Researcher: The target is a DeoR family transcriptional regulator from Streptomyces: MTREERWRRLLDLLVERDGLEVEAAAEALGVSAATIRRDLDRLAEQQLLVRTRGGAVPHGVSYELPLRYRTS

The starting binder is a nanobody, numbered sequentially along its chain: EVQLVESGGGLVRAGGSLRLSCAASLRTSSSYIFAAGWFRQDPGKEREFVAAINLITGTTSYPDSVKGRFTISKDNARNAVYLQMNNLKPEDTAVYYCAVGILEGRDAEDYAYWGQGTQVTVSS

Here is the predicted structure of the unmutated complex.
Amino acid sequence: MTREERWRRLLDLLVERDGLEVEAAAEALGVSAATIRRDLDRLAEQQLLVRTRGGAVPHGVSYELPLRYRTS
Amino acid sequence: EVQLVESGGGLVRAGGSLRLSCAASLRTSSSYIFAAGWFRQDPGKEREFVAAINLITGTTSYPDSVKGRFTISKDNARNAVYLQMNNLKPEDTAVYYCAVGILEGRDAEDYAYWGQGTQVTVSS
């Protein structure tokens, strides 16, 4: 699984569950907790989520195209 | 799925300028596109990072080789990303690729979707 694919799956989990925990994400994606923590830290650094004590919650900001399809 | 189309490449004399464009077409709301970048590649070499932009914050990043000469920018209304290249040198000759993904980074692995490339040739 590529780094980008792992990030995409993390964001899917985060949005779907309105948050995630490191251990649950590590189990779901089949990677180490350390890997998940590094990914979450990097995503938080870029303001794509907010870190919590054991995981992350969604950042309430979706500003820009071409971020997501705007379908009619 | 994301489709990227680069344009604006060509032949230019050293010291000249070019503006590359990358138009994005997004087909699904499940695609997370929060970063864009430009890379370049000479035949037989690995892709070299040229520029990145965070599409949310507008933060940009450049290697020393192009800093001060190249500028990456975005146009939300057109779903487009640009690379303004000034004071071009023969060393800038390459195929230029645009790429998009979740996080801006300096590695090609950080990006999920890539264009087909546009040739830039700088003559002395």
């Amino acid at each position: 699984m590529t780094r980008e694919e792992r990030w995409r799956r993390l964001l899917d989990l985060l949005v779907e569950r309105d948050g995630l925990e490191v251990e649950a994400a590590a189990e779901a994606l089949g990677v180490s907790a350390a890997t998940i923590r590094r990914d979450l830290d990097r995503l938080a650094e870029q303001q794509l989520l907010v870190r919590t004590r054991g995981g992350a919650v969604p950042h309430g900001v979706s500003y820009e195209l071409p971020l997501r399809y705007r379908t009619s | 799925e994301v489709q990227l189309v680069e344009s604006g490449g060509g032949l230019v004399r050293a010291g000249g300028s070019l503006r590359l464009s990358c138009a994005a077409s997004l087909r699904t709301s499940s695609s997370y596109i929060f970063a864009a970048g430009w890379f370049r590649q000479d035949p037989g070499k690995e892709r070299e990072f040229v520029a990145a932009i965070n599409l949310i914050t507008g933060t940009t990043s450049y290697p020393d080789s192009v800093k001060g000469r190249f500028t990456i920018s975005k146009d939300n209304a057109r779903n487009a990303v640009y690379l303004q290249m000034n004071n071009l040198k023969p060393e800038d000759t390459a195929v230029y690729y645009c790429a998009v993904g979740i996080l801006e980074g300096r590695d090609a692995e950080d990006y999920a979707y890539w264009g087909q490339g546009t040739q830039v040739t700088v003559s002395s």

Where do they meet?

Modeller: All structures and binding outcomes here are computational estimates, and none has been measured. The binder's CDR3 covers a helical surface around target Trp7, with charged contacts to Arg3 and Arg42. CDR1 reaches target Asp12, CDR2 reaches Gln46, and both touch the loop around Leu67. Each variant builds on the template, the best design so far.

Researcher: What does p.Asn54Ala + p.Ile102Asn do to the binder?

Modeller: Predicted binding is weaker. In the template, Asn54 hydrogen-bonds to target Gln46, and Ile102 rests against target Trp7, Arg8 and Leu11. The variant has no reliable placement, but losing either the polar group or the hydrophobic cover could be costly.

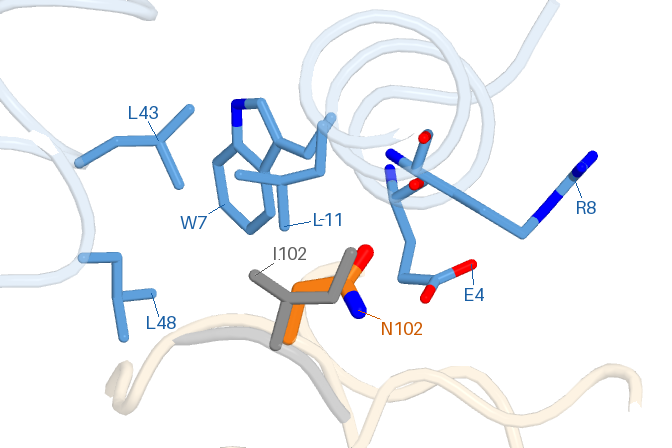
Mutation p.Ile102Asn is overlaid on the template's pose, with the old side chain gray, the new orange, and target residues including Trp7 and Leu11 blue. Here and below, any dashes link polar atoms that lie close in one sampled model; the text counts only contacts that most of the models share.

Researcher: And p.Leu26Met + p.Arg27Leu, in CDR1?

Modeller: Predicted binding is about the same. Residue 26 trades target Arg68 for Tyr69, residue 27 loses a marginal contact, and binder Asn79 gains a hydrogen bond to Arg68's backbone. These shifts may balance out, and the template stays.

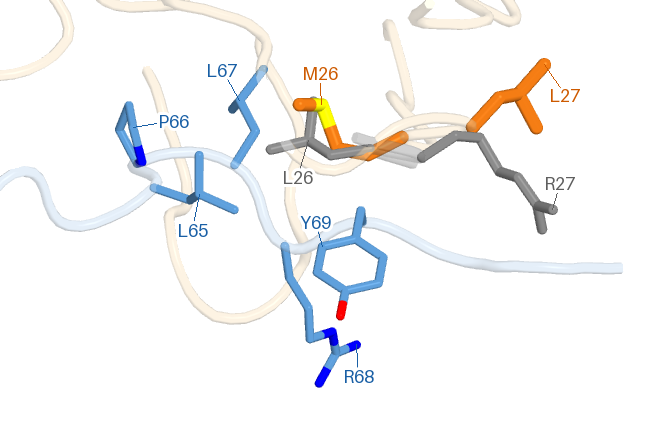
Mutations p.Leu26Met + p.Arg27Leu appear beside target Arg68 and Tyr69.

Researcher: How about p.Leu55Ile + p.Ile102Thr?

Modeller: It is expected to hurt. Binder Leu55 lies against target Pro66 and Leu67, and isoleucine branches differently. Threonine at 102 offers target Trp7 less hydrophobic surface. Either could matter, though the new contacts are uncertain.

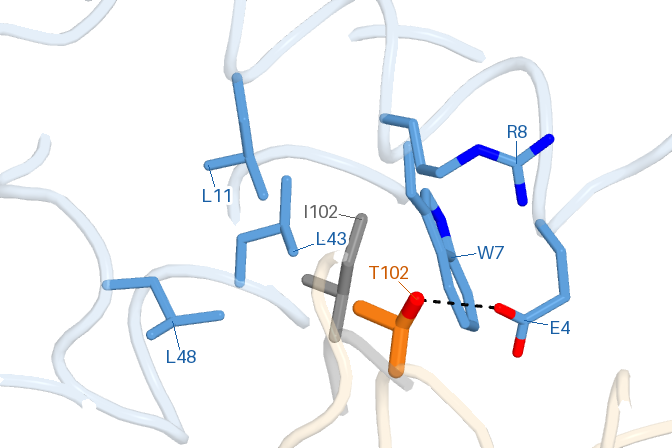
Mutation p.Ile102Thr is shown with target Trp7, Arg8 and Leu11.

Researcher: What about p.Gly105Leu + p.Ala112Leu, in CDR3?

Modeller: That is predicted to diminish binding. Binder Gly105 grazes target Arg42, and Ala112 sits against target Glu4. Leucine may crowd these spots, but there is no dependable structure to confirm it.

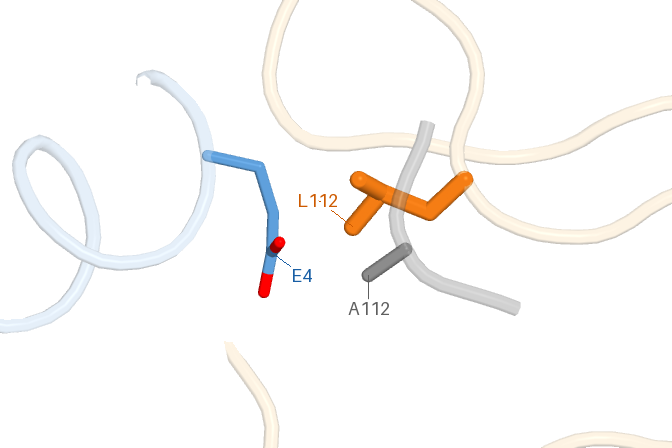
Mutation p.Ala112Leu appears beside target Glu4.

Researcher: And p.Thr28Phe + p.Ile33Leu?

Modeller: Modelled binding is weaker. In CDR1, Thr28 has no lasting contact, while Ile33 leans on target Leu67. The variant cannot be placed confidently, so the cause is unclear.

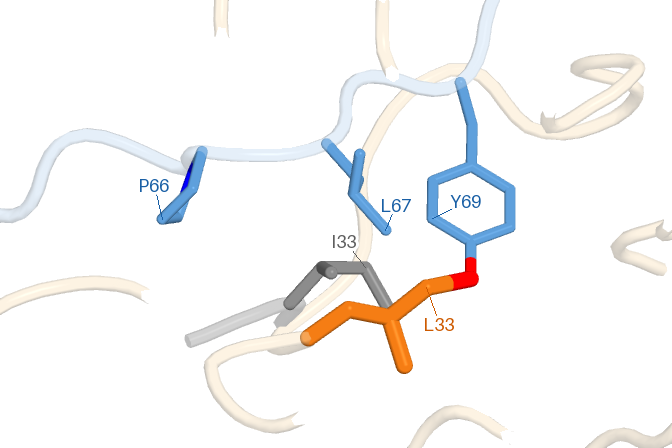
Mutation p.Ile33Leu is shown with target Pro66, Leu67 and Tyr69.

Researcher: How does p.Thr28Ile + p.Tyr32Lys fare?

Modeller: The pair is expected to hurt. Binder Tyr32 lies across target Arg8, Leu11 and Asp12, hydrogen-bonding to the aspartate. Lysine could suit that acid but lacks the broad ring, a plausible loss, although the variant's geometry is unresolved.

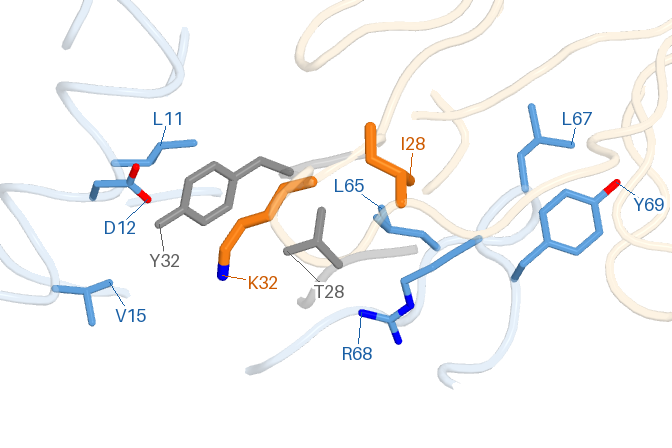
Mutations p.Thr28Ile + p.Tyr32Lys appear with target Leu11, Asp12 and Arg68.

Researcher: What of p.Leu103Asp + p.Asp110Tyr?

Modeller: Predicted binding weakens. Binder Leu103 nestles among target Trp7, Arg42, Leu43 and Gln46, while Asp110 forms salt bridges with target Arg3 and Arg42. No trustworthy pose emerges, but putting charge in a partly hydrophobic site and removing it beside arginines both seem unfavorable.

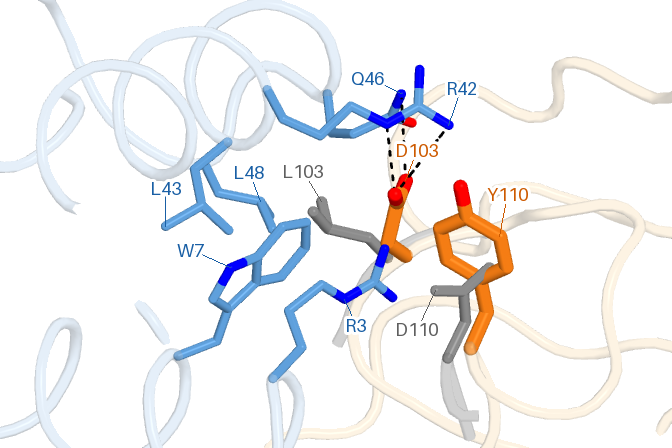
Mutations p.Leu103Asp + p.Asp110Tyr are shown with target Arg3, Trp7 and Arg42.

Researcher: And p.Leu26Ile + p.Tyr32Val?

Modeller: This is predicted to diminish binding. Binder Leu26 touches target Arg68 in the template, and valine at 32 cannot reproduce tyrosine's reach or side-chain hydrogen bonding. With the variant's placement uncertain, either mutation could be responsible.

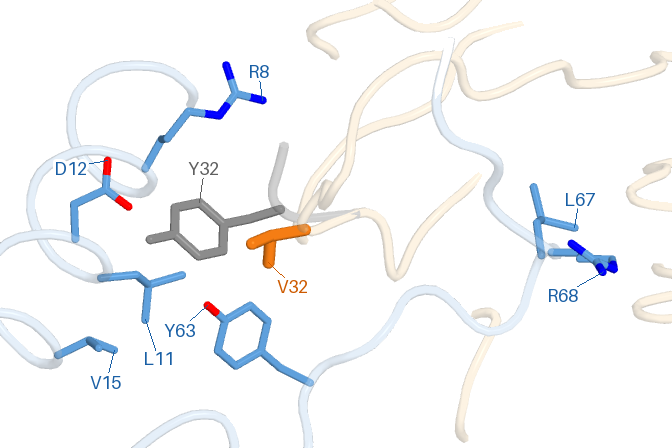
Mutation p.Tyr32Val appears near target Arg8, Leu11 and Asp12.

Researcher: What happens with p.Ile56Val + p.Ala112Gly?

Modeller: Predicted binding is far stronger, and this becomes the template. Residue 56 in CDR2 only skims the target before and after. Gly112 eases off target Glu4, while binder Glu109 gains a backbone-to-backbone hydrogen bond with it. Binder Ile33 loses its packing against target Leu67. Removing alanine's methyl may let CDR3 settle against the helix, but neither mutation is tested alone.

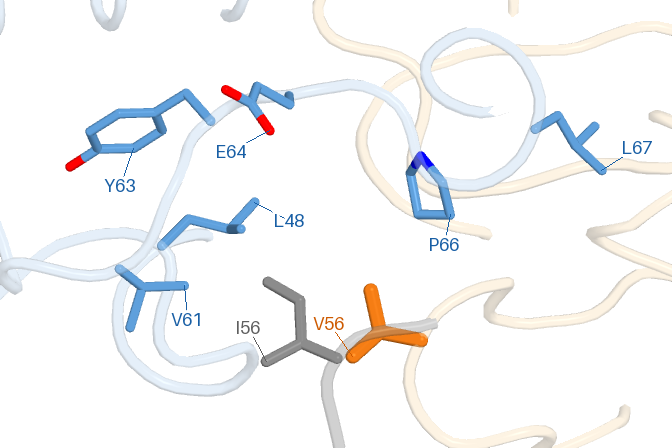
Mutation p.Ile56Val is shown with target Leu48, Glu64 and Pro66.

Researcher: How about p.Ile33Trp + p.Val56Trp?

Modeller: It is expected to hurt greatly. Both template residues just brush target Pro66. Bulky rings may not fit beside that loop, though no reliable structure shows a clash.

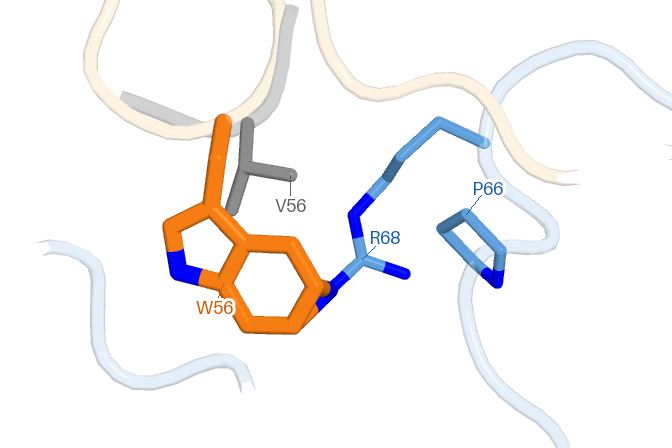
Mutation p.Val56Trp appears beside target Pro66 and Arg68.

Researcher: And p.Leu55Arg + p.Ile102Val?

Modeller: Computed binding is weaker. Leu55 has no stable contact in this template, whereas Arg55 touches and hydrogen-bonds to target Tyr69. Val102 keeps target Trp7 and Arg8 and gains Glu4 but loses Leu11, while binder Leu103 picks up target Leu48. Isoleucine's longer hydrophobic reach may outweigh these additions, consistent with the asparagine and threonine variants.

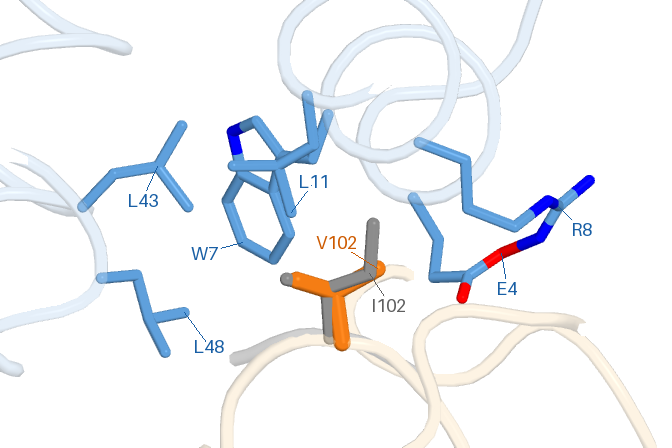
Mutation p.Ile102Val is shown with target Glu4, Trp7 and Leu11.

Researcher: What does p.Asn54Tyr + p.Asp107Asn do?

Modeller: It is predicted to diminish binding sharply. Tyr54 still meets target Gln46, now bonding to its backbone, but neutral Asn107 gives up the salt bridge to target Arg3. Binder Glu109 loses its backbone bond and Phe34 leaves target Pro66, although Ala24 gains target Leu67. The missing charge is a likely contributor.

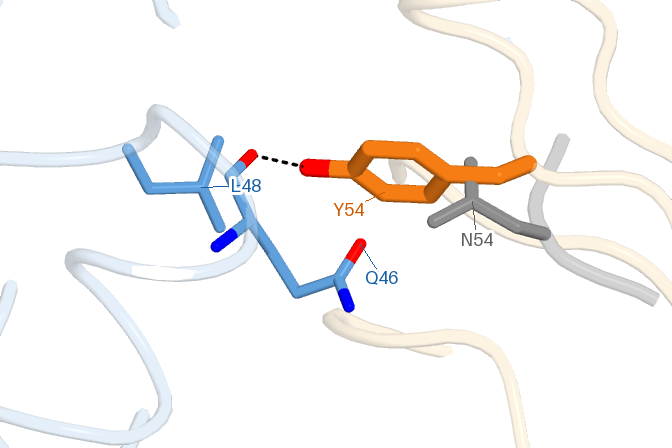
Mutation p.Asn54Tyr appears with target Gln46 and Leu48.

Researcher: And p.Ser29Gly + p.Tyr32His?

Modeller: Predicted binding is much weaker. Residue 29 loses its backbone hydrogen bond to target Arg68. His32 still bonds to target Asp12 but packs only against Leu11, where tyrosine also covers Arg8, Asp12 and Tyr63. Binder Ser30, Ile33 and Leu55 gain contacts, while Glu109 loses its backbone bond. Hydrogen bonding alone may not suffice at 32.

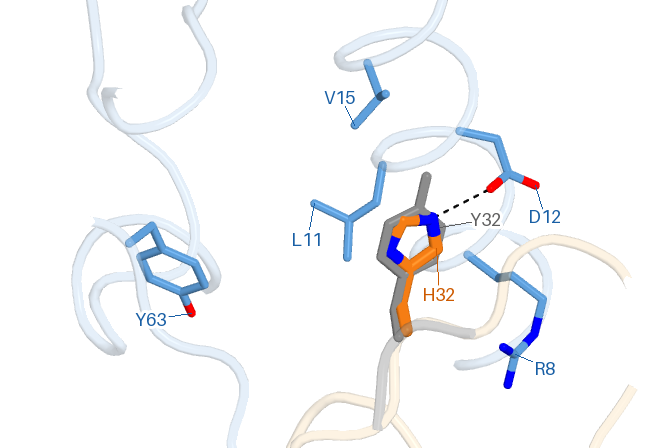
Mutation p.Tyr32His is shown with target Leu11, Asp12 and Tyr63.

Researcher: What about p.Tyr32Thr + p.Asp110Val?

Modeller: That is expected to hurt badly. It removes the ring covering target Leu11 and the acid paired with target Arg3. Both losses plausibly count, though the resulting arrangement is uncertain.

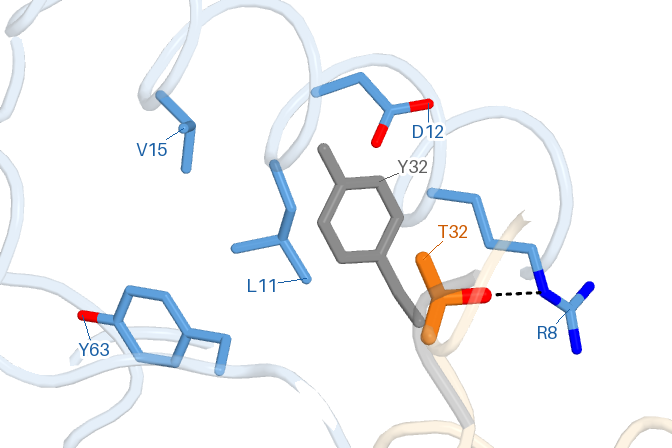
Mutation p.Tyr32Thr appears near target Arg8, Leu11 and Asp12.

Researcher: How does p.Asn54Ser + p.Glu104Pro fare?

Modeller: It is expected to help, and both mutations join the template. Ser54 preserves the hydrogen bond to target Gln46, Pro104 rests against that glutamine where Glu104 hardly reaches it, and binder Thr57 gains a hydrogen bond to it. Together they may enclose Gln46 more snugly.

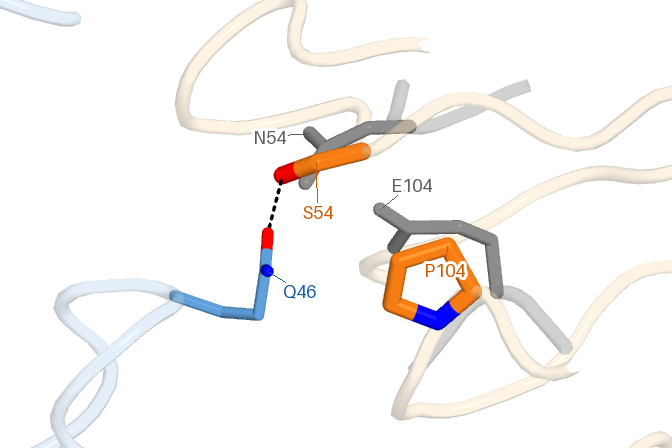
Mutations p.Asn54Ser + p.Glu104Pro are shown with target Gln46.

Researcher: And p.Ser31Asp + p.Thr57Arg?

Modeller: Predicted binding is essentially unchanged, so the template stays. Residue 31 remains peripheral, grazing target Arg70 instead of Pro66. Arg57 still lies against target Gln46 and Gln47 but hydrogen-bonds to Glu45's backbone instead of Gln46, apparently an even trade.

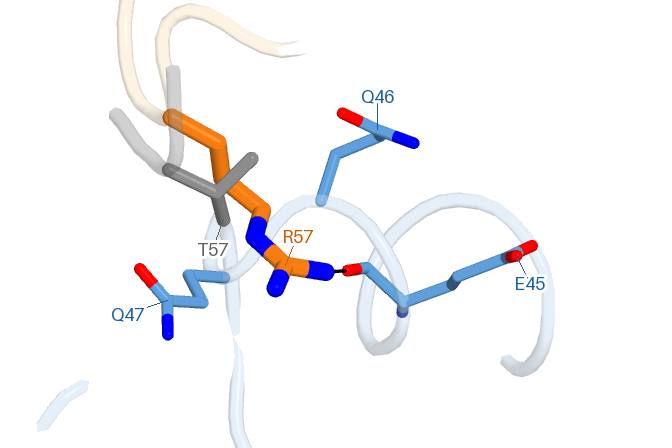
Mutation p.Thr57Arg appears with target Glu45, Gln46 and Gln47.

Researcher: What about p.Ser31Asp + p.Gly105Ser?

Modeller: This is predicted to boost binding and becomes the template. Where Ser31 only brushes target Pro66, Asp31 forms a salt bridge with target Arg8. Residue 105 shifts its faint contact from target Arg42 to Arg3, and binder Val56 settles against target Leu65. The bridge may contribute, but it is absent in the other Asp31 variant, so context seems important.

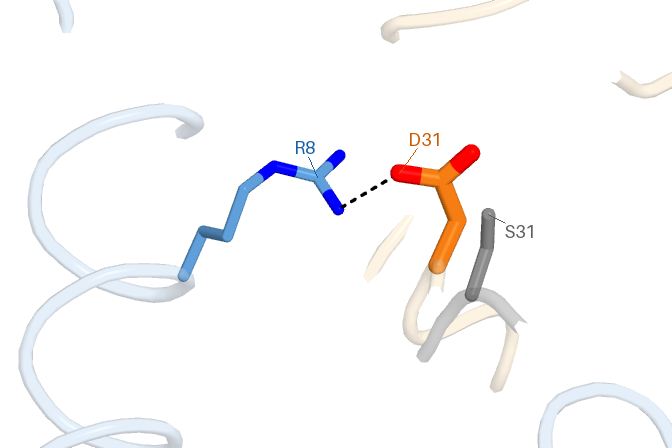
Mutation p.Ser31Asp is shown beside target Arg8.

Researcher: Which design is best overall?

Modeller: The one carrying p.Ser31Asp + p.Asn54Ser + p.Ile56Val + p.Glu104Pro + p.Gly105Ser + p.Ala112Gly, with far stronger predicted binding than the start: EVQLVESGGGLVRAGGSLRLSCAASLRTSSDYIFAAGWFRQDPGKEREFVAAISLVTGTTSYPDSVKGRFTISKDNARNAVYLQMNNLKPEDTAVYYCAVGILPSRDAEDYGYWGQGTQVTVSS

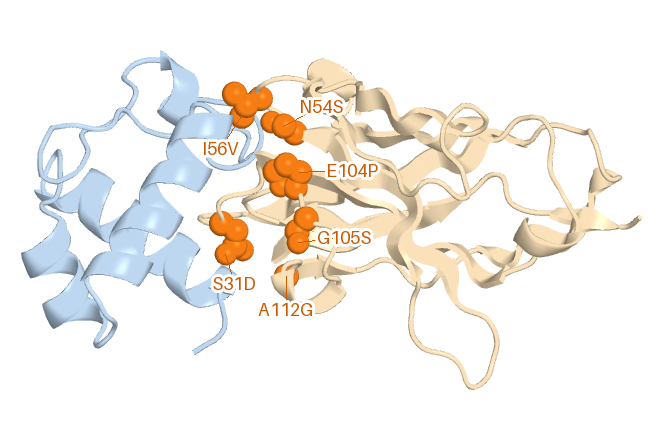
The whole complex shows the target pale blue, the binder pale orange, and side chains differing from the start as orange spheres.

Researcher: What does this target want from a binder?

Modeller: The predictions favor hydrophobic Ile102 and Leu103 against target Trp7, and Tyr32 combining broad packing with a hydrogen bond to target Asp12. Binder Phe34 covers target Leu48, though it is never varied. Acids suit the surrounding arginines: binder Asp107 and Asp110 for Arg3, and Asp31 for Arg8. Around target Gln46, the favored arrangement has small hydrogen-bonding Ser54 and Thr57 alongside Pro104.

The predictions argue against bulk at binder positions 54, 56, 105 and 112, polar residues at 102 or 103, shortening Ile102, replacing Tyr32, and neutralizing Asp107 or Asp110. Because every variant pairs mutations, these single-position preferences remain inferences.